Scientist: The target is a DUF4351 domain-containing protein from Cyanophyceae, possibly just one domain of it: MSEIELALNLASQANMTIEEFEVIDRRGMILQDEKGRLAYAEQKGVNRLIMRLLKKRFGELPIEITSQIEDLSLENLERLGEDVLDFNSIDDLSSWLKGQ

The starting binder is an antibody Fv, numbered sequentially along each chain: VH: QVQLVQSGAEVKKPGSSVKVSCKASGGSISSSGFSWVRQAPGQGLEWMGWIIPSSDSANYAQKFQGRVIITADESSNTAYMELNSLKSEDTAVYYCAKQPRDKNPGGRSSYELTLDIWGQGTMVTVSS VL: DIVLTQTPLSLPVSLGDQASISCRSSQSLLHSNGNTYLHWYLQKPGQSPKLLIYKVSNRASGVPDRFSGSGSGTDFTLKISRVEAEDLGVYFCSQIDLYMNTTFGAGTKLELK

The predicted pose of the binder on its target:
């Protein structure tokens, strides 16, 4: 299994979602009402994993790219996670972000 | 208005480590980046690295790579800098400084690439 | 790595004088996005640095108009038209690149003669 496939499995499967639910559960009183907070926590968790993957693969990112990734929706972050398998350089990432 | 309050002065022995905190008030650390800058007595300013808490992304000046660890804890609204294997040359005032991030009309955010608000500084003395 | 060279390192003045401080970069600070992230900070004795001028020529909030910045490429200048006592301290030029890597000049001490 490639490092990218493993990273995508981890991102989609458990620790992002489970850790986010555990944070919410530890706070107790917020679980029932916090659809918006849950969505934010999921987006942030996936963002963090994507950033770690990109940094490991391509090195340090220009801050403009980091900021664009921070602004992506959960849906687009998940698509980025899948499409990164086809990237060969930071230029491919930049082109992908401009198309969004 | 954001303010940055740093932990108190420390006296350390060579070979030890120090961890300096930088607590934000008046705003969330999740909406900004942060740099750490030090100043040895009578000397100029030396950049050590930065962190973006919202993505847990950090970068370090080459001089400090391998000795410095910059982290953030969003739940306590605090950024941290840990410097390991201290030497007498590490005696300095350590500052945290904010990298502003603004949201443009239309929802796109960008970092302004300035250091607009600085903490009060933390004196770290490493005895020779 | 980008080196910023400030001159002079010490600038003795009388109150009311005009003061001029130079910052020279080892390479052009004009980035592909059209911006130049060359900044000036003032550090008064016992205080943290405070942002004075950002992006070459823009005064930070609350900075008097007697401060002006200019320059392009590799050569930058900070001018104070009439020095006041509150202006005394150490002035640093700084650059930040598109990766947020940051460099400072060595500083210029503005002091009474």
């Amino acid at each position: 299994m490639s490092e990218i496939e493993l990273a995508l499995n981890l991102a989609s499967q458990a620790n992002m979602t489970i850790e986010e639910f555990e944070v919410i559960d530890r706070r107790g009183m917020i679980l029932q009402d916090e659809k918006g907070r849950l969505a934010y926590a999921e987006q942030k968790g996936v963002n963090r994993l994507i950033m770690r993957l990109l940094k490991k693969r391509f090195g340090e990112l220009p801050i403009e790219i980091t900021s664009q990734i921070e602004d992506l929706s959960l849906e687009n972050l998940e698509r980025l996670g899948e499409d990164v398998l086809d990237f060969n350089s930071i230029d491919d990432l930049s082109s992908w972000l401009k198309g969004q | 208005q954001v303010q940055l309050v740093q932990s108190g002065a420390e006296v350390k022995k060579p070979g030890s480590s120090v961890k300096v905190s930088c607590k934000a008030s008046g705003g969330s650390i999740s909406s900004s980046g942060f740099s750490w800058v030090r100043q040895a007595p009578g000397q100029g300013l030396e950049w050590m690295g930065w962190i973006i808490p919202s993505s847990d992304s950090a970068n370090y000046a080459q001089k400090f790579q391998g000795r410095v660890i910059i982290t953030a804890d969003e739940s306590s609204n605090t950024a941290y800098m840990e410097l390991n294997s201290l030497k007498s040359e590490d005696t300095a005032v350590y500052y945290c400084a904010k990298q502003p991030r603004d949201k443009n009309p239309g929802g796109r955010s960008s970092y302004e690439l300035t250091l607009d608000i600085w903490g009060q500084g933390t004196m770290v003395t490493v005895s020779s | 790595d980008i080196v910023l060279t400030q001159t002079p390192l010490s600038l003795p003045v009388s109150l009311g004088d005009q003061a001029s401080i130079s910052c020279r970069s080892s390479q052009s600070l004009l980035h592909s996005n059209g911006n130049t992230y060359l900044h000036w900070y003032l550090q008064k004795p016992g205080q943290s640095p405070k942002l004075l001028i950002y992006k070459v020529s823009n005064r930070a909030s609350g900075v008097p108009d007697r401060f002006s910045g200019s320059g392009s490429g590799t050569d930058f200048t900070l001018k104070i038209s009439r020095v006041e006592a509150e202006d005394l301290g150490v002035y640093f030029c700084s650059q930040i690149d598109l990766y947020m890597n940051t460099t400072f000049g060595a500083g210029t001490k503005l002091e009474l003669k």

Where do they meet?

Colleague: On a mostly helical surface of the target, including K44, R48, K55, I63, S67, E70 and D71, with a loop at E60, L61 and P62. CDR-H2, CDR-H3, CDR-L3 and the framework residue VH E74 make the contacts. Every structure and outcome here is a computed prediction, not a measurement.

Scientist: VH S55, in CDR-H2, only grazes target N47, R48, M51, T66 and E70. Is S55L harmful or helpful?

Colleague: Helpful, the prediction says. Leucine packs against target N47, M51 and E70. Its neighbors gain too: VH S54 adds a backbone hydrogen bond to N47 and packs against E70, while VH S57 meets M51. The larger, nonpolar side chain probably fills space that serine leaves empty and settles the loop. This variant becomes the baseline.

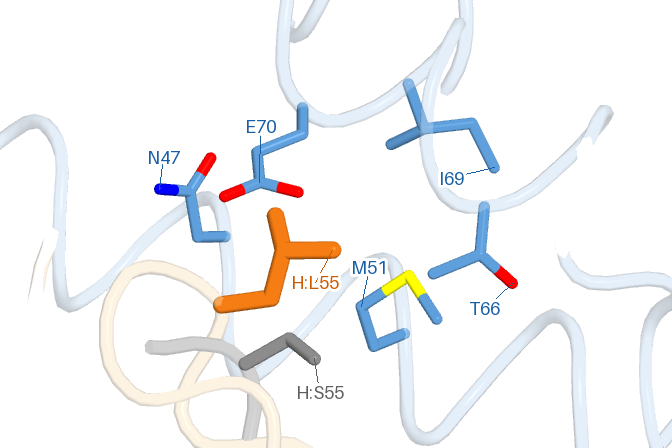
VH S55L beside target N47, M51, T66, I69 and E70, with the old side chain gray, the new one orange and the target's residues blue. These views use one predicted model apiece and draw its polar contacts as dashes; the text counts only contacts that most of the models share.

Scientist: Give a verdict on VH L55M, replacing that leucine against target N47, M51 and E70: tighter, looser or the same?

Colleague: Predicted looser. Methionine keeps those partners and even reaches target I69, but the contacts just gained by VH S54 and S57 disappear. Leucine's compact, branched shape may seat the loop better than a long, flexible chain. Leucine stays.

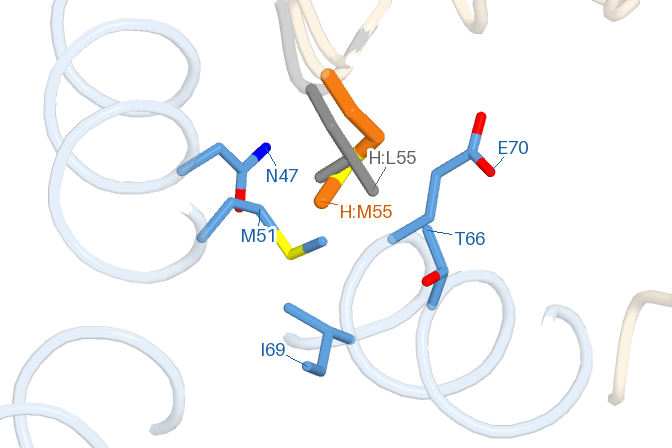
VH L55M among target N47, M51, T66, I69 and E70.

Scientist: VH G33, in CDR-H1, has no steady contact with the target. Is G33A a good or bad idea for binding?

Colleague: Neither, really; predicted binding holds about steady. Alanine makes no lasting contact either, so the extra methyl seems tolerated but idle. The baseline keeps glycine.

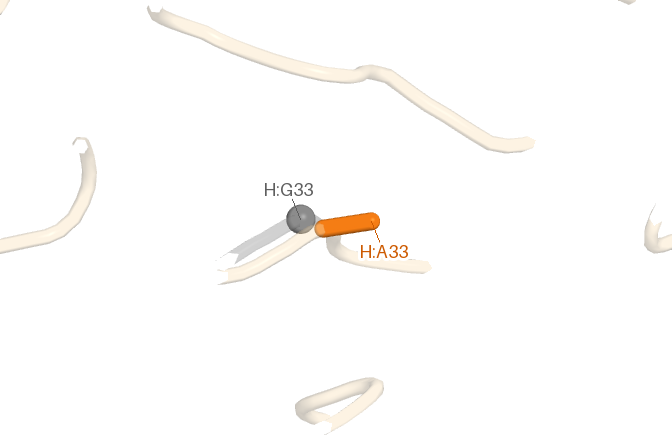
VH G33A, with no target residue close enough to draw.

Scientist: VL Y99, in CDR-L3, lies against target E60, L61 and P62. How would Y99L change engagement?

Colleague: It greatly weakens predicted engagement, and the variant has no reliable bound pose. A broad aromatic ring is well suited to lying against proline and the neighboring backbone, and leucine probably can't cover the same surface. Tyrosine stays.

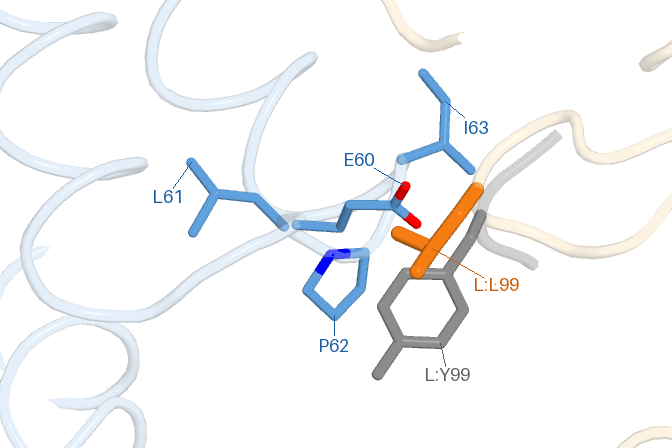
VL Y99L overlaid on the baseline's pose, near target E60, L61, P62 and I63.

Scientist: VH L55 packs against target N47, M51 and E70, and VL L98 shares a backbone-to-backbone hydrogen bond with target I63. Which way does affinity move with VH L55Y/VL L98F?

Colleague: Sharply downward in the prediction, with no dependable placement on the target. Either ring might crowd its surroundings, but the pair doesn't reveal which edit is responsible. Neither is kept.

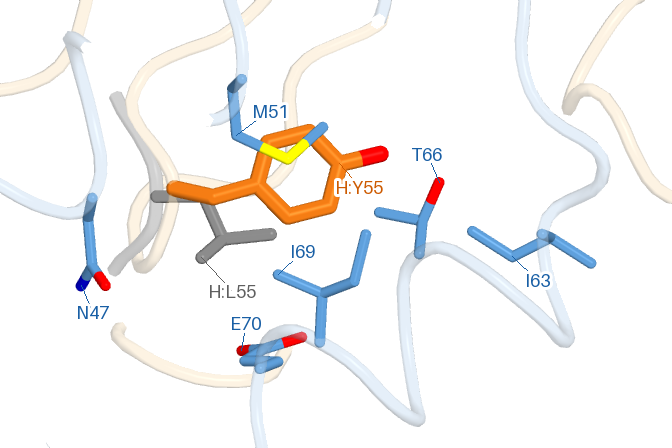
VH L55Y overlaid on the baseline's pose, with target N47, M51, I63, T66, I69 and E70.

Scientist: In CDR-H2, VH S57 touches target M51 and hydrogen-bonds to K55, and the backbone of VH A58 also bonds to K55. Is S57N/A58T harmful or helpful?

Colleague: Helpful, as modelled. The new residues make the same contacts as the old, so those don't explain the gain. Slightly larger polar side chains might fit more snugly or steady the loop, though neither edit can be credited alone. Both join VH S55L in the baseline.

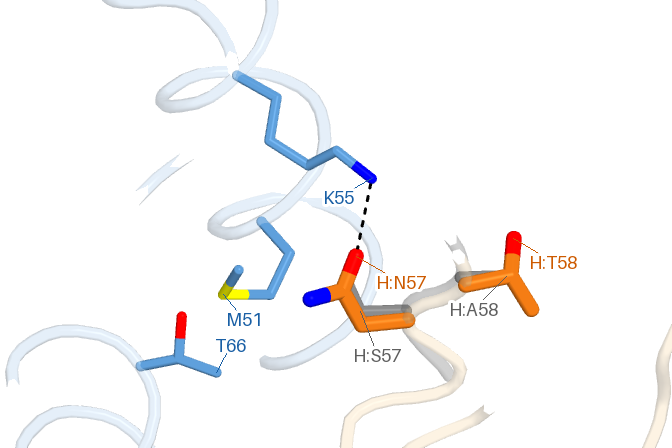
VH S57N/A58T beside target M51, K55 and T66.

Scientist: VH Y111, in CDR-H3, rests on target I63 and S67 and hydrogen-bonds to E70. Is Y111K tighter, looser or the same?

Colleague: Far looser by prediction, and no convincing complex emerges. Lysine could in principle pair with the glutamate, but it lacks the flat ring that covers I63 and S67. This spot apparently needs packing as well as a polar group. The baseline keeps tyrosine.

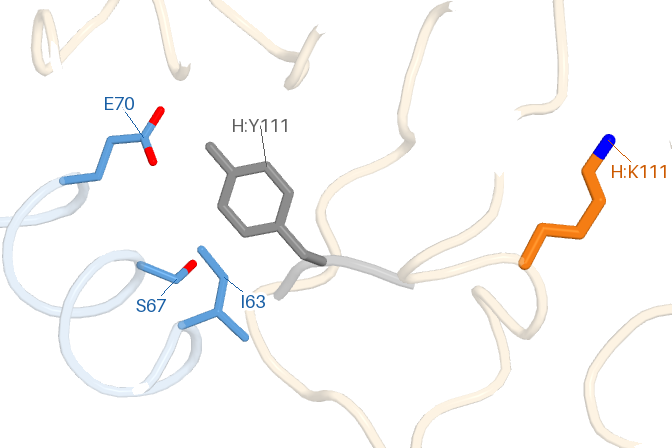
VH Y111K overlaid on the baseline's pose, near target I63, S67 and E70.

Scientist: VH R108, also in CDR-H3, just brushes target D71. Good idea or bad idea, R108K?

Colleague: Neither; expected binding is about the same. Lysine keeps the positive charge and the glancing contact, which suggests that little depends on arginine's particular shape. Elsewhere, the backbone hydrogen bond from VH P53 to target K44 drops out at no evident cost. Arginine remains.

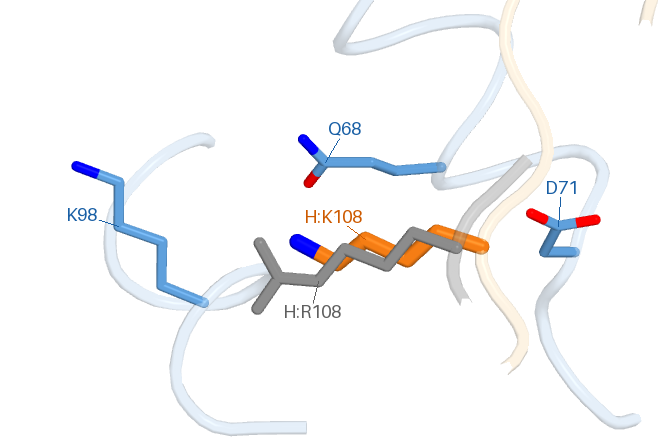
VH R108K with target Q68, D71 and K98.

Scientist: VH S54 bonds to target N47 through its backbone, and both hydrogen-bonds to and packs against E70. What does S54P do to engagement?

Colleague: It weakens modelled engagement severely, leaving the pose uncertain. Proline has neither a hydroxyl nor a backbone NH to donate, and it would stiffen the loop right after VH P53. Lost bonding or an altered loop shape could each be responsible. Serine stays.

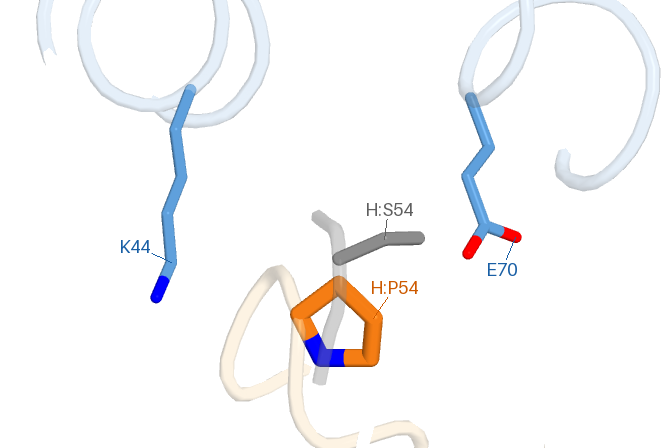
VH S54P near target K44 and E70.

Scientist: Take that serine, bonded to target N47 and E70, together with VH L55 against N47, M51 and E70. Which direction does affinity move with VH S54R/L55W?

Colleague: Steeply downward, according to the prediction. Arginine packs against target Y40 and makes a backbone bond to R48. Tryptophan contacts K44, N47 and E70, hydrogen-bonding to the last, but misses M51. Around them, VH P53 switches its bond from K44 to R48, and VH N59 gains one to E60. VH D56 loses its salt bridge with R48, while VH E74 gains one there and loses its bond to Y40. The two bulky residues seem to shift the loop into a poorer fit despite the new contacts. The baseline stands.

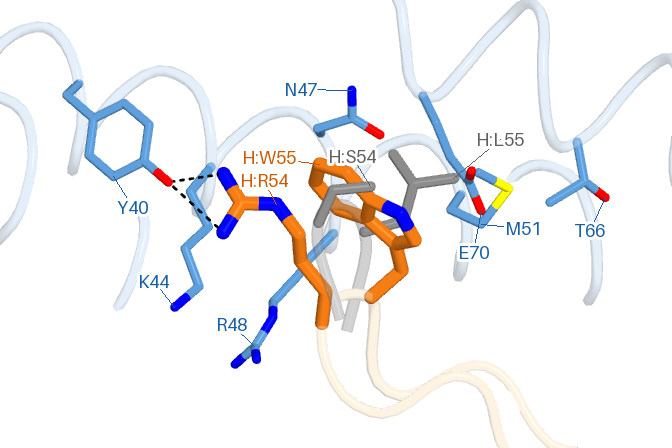
VH S54R/L55W among target Y40, K44, N47, R48, M51, T66 and E70.

Scientist: Is VH L55D/VL Y99Q harmful or helpful? It replaces the leucine on target N47, M51 and E70, and the tyrosine on E60, L61 and P62.

Colleague: Very harmful, as computed, with no trustworthy binding position. Aspartate would put a negative charge beside E70 and nonpolar M51, and glutamine gives up the ring, as VL Y99L does. Either could be enough, so both are left behind.

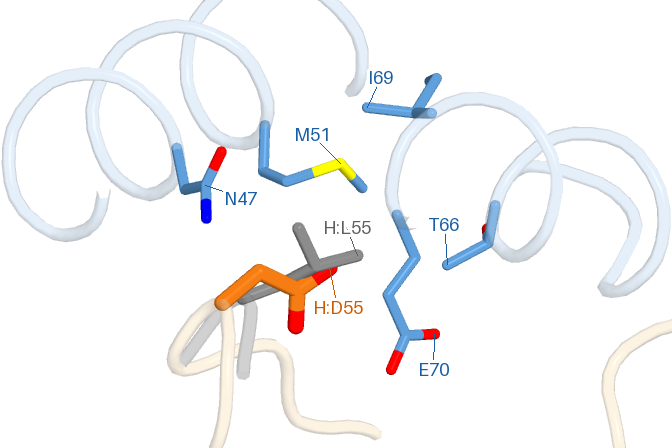
VH L55D overlaid on the baseline's pose, with target N47, M51, T66, I69 and E70.

Scientist: The backbone of VH T58 bonds to target K55, and VH N59 leans on E60. What's the verdict on T58A/N59P?

Colleague: Much looser in the prediction, and the binder finds no clear pose. Alanine at 58 makes the K55 bond in earlier designs, so suspicion falls on proline distorting the backbone next door, although no variant isolates it. The baseline is unchanged.

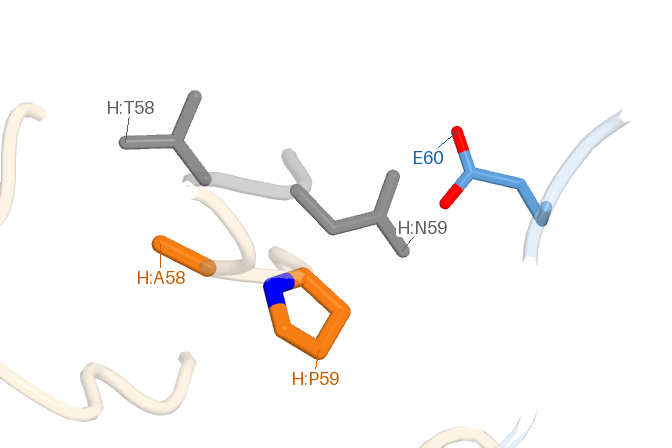
VH T58A/N59P near target E60.

Scientist: VH S54 bonds to target N47 and E70, and VL M100, in CDR-L3, packs against target I63. Is VH S54L/VL M100Y a good or bad idea?

Colleague: A bad one for predicted binding, which drops steeply, with no credible pose to inspect. Leucine can't supply serine's hydroxyl, and a rigid tyrosine may fit I63 less well than pliable methionine. Their effects can't be separated, though every variant replacing VH S54 fares poorly. Neither edit carries forward.

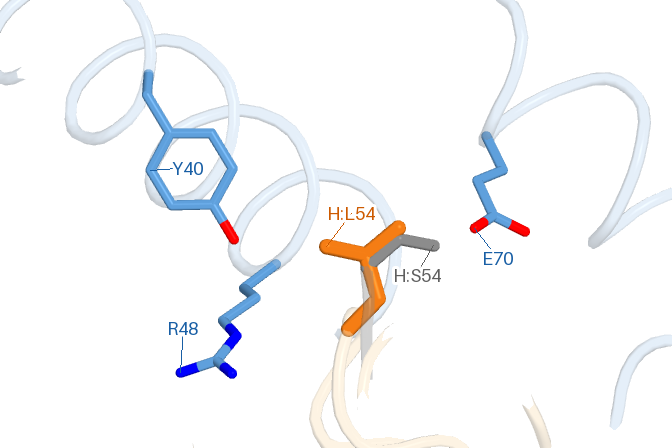
VH S54L with target Y40, R48 and E70.

Scientist: VH D102, in CDR-H3, makes no lasting contact with the target. How would D102V change engagement?

Colleague: It leaves predicted engagement about unchanged. Valine doesn't hold a contact either, so the charge here seems to matter little to the interface. Aspartate stays.

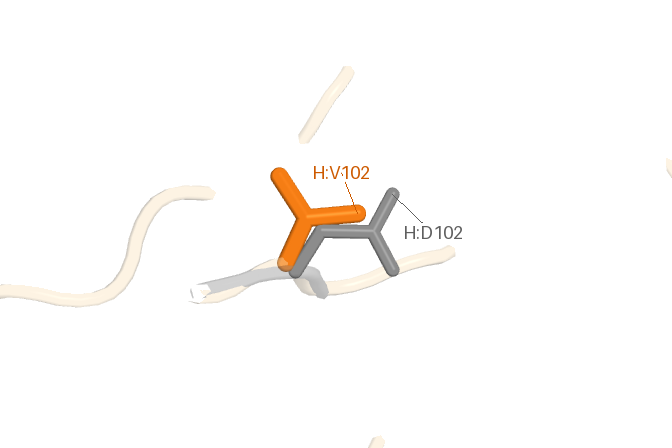
VH D102V, with no target residue near enough to show.

Scientist: Which design comes out best overall?

Colleague: The one carrying VH S55L/S57N/A58T. It has a confidently predicted interface and is expected to bind far better than the start: VH: QVQLVQSGAEVKKPGSSVKVSCKASGGSISSSGFSWVRQAPGQGLEWMGWIIPSLDNTNYAQKFQGRVIITADESSNTAYMELNSLKSEDTAVYYCAKQPRDKNPGGRSSYELTLDIWGQGTMVTVSS VL: DIVLTQTPLSLPVSLGDQASISCRSSQSLLHSNGNTYLHWYLQKPGQSPKLLIYKVSNRASGVPDRFSGSGSGTDFTLKISRVEAEDLGVYFCSQIDLYMNTTFGAGTKLELK

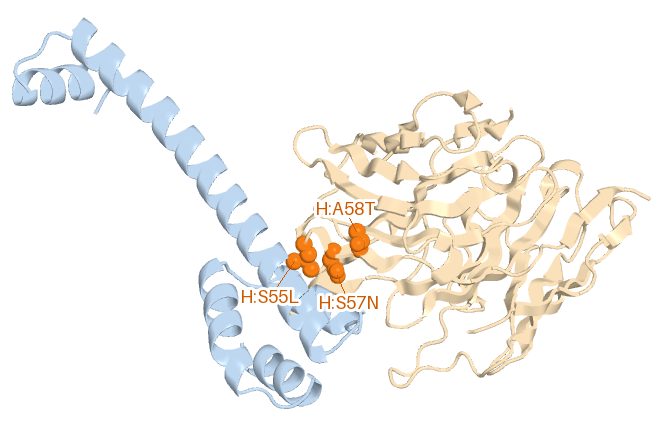
The whole final complex, with the target pale blue, the binder pale orange and the side chains that differ from the start as orange spheres.

Scientist: So what does this target want from a binder?

Colleague: The predictions favor a close-fitting CDR-H2: small, hydrogen-bonding serine at VH 54 toward target N47 and E70, branched nonpolar leucine at VH 55 against M51, and the asparagine and threonine pair at VH 57 and 58 beside K55. They also favor two tyrosines, VH Y111 across target I63, S67 and E70, and VL Y99 along the E60 to P62 loop.

Other modelled contacts are worth preserving, although no variant edits them alone. Acidic VH D56 and E74 pair with target R48 and K44, basic VH R101 pairs with E70 and D71, and VH S109 bonds to S67 and D71. Target I63 takes nonpolar packing from VH L113 and VL M100, plus a backbone bond from VL L98.

The predictions argue against replacing either tyrosine's ring, or putting proline at VH 54 or methionine at VH 55. On the evidence of paired edits only, they also discourage bulky or charged residues at VH 54 and 55, and proline at VH 59. The edits at VH 33, 102 and 108, which have little or no contact with the target, appear tolerated but bring no clear gain.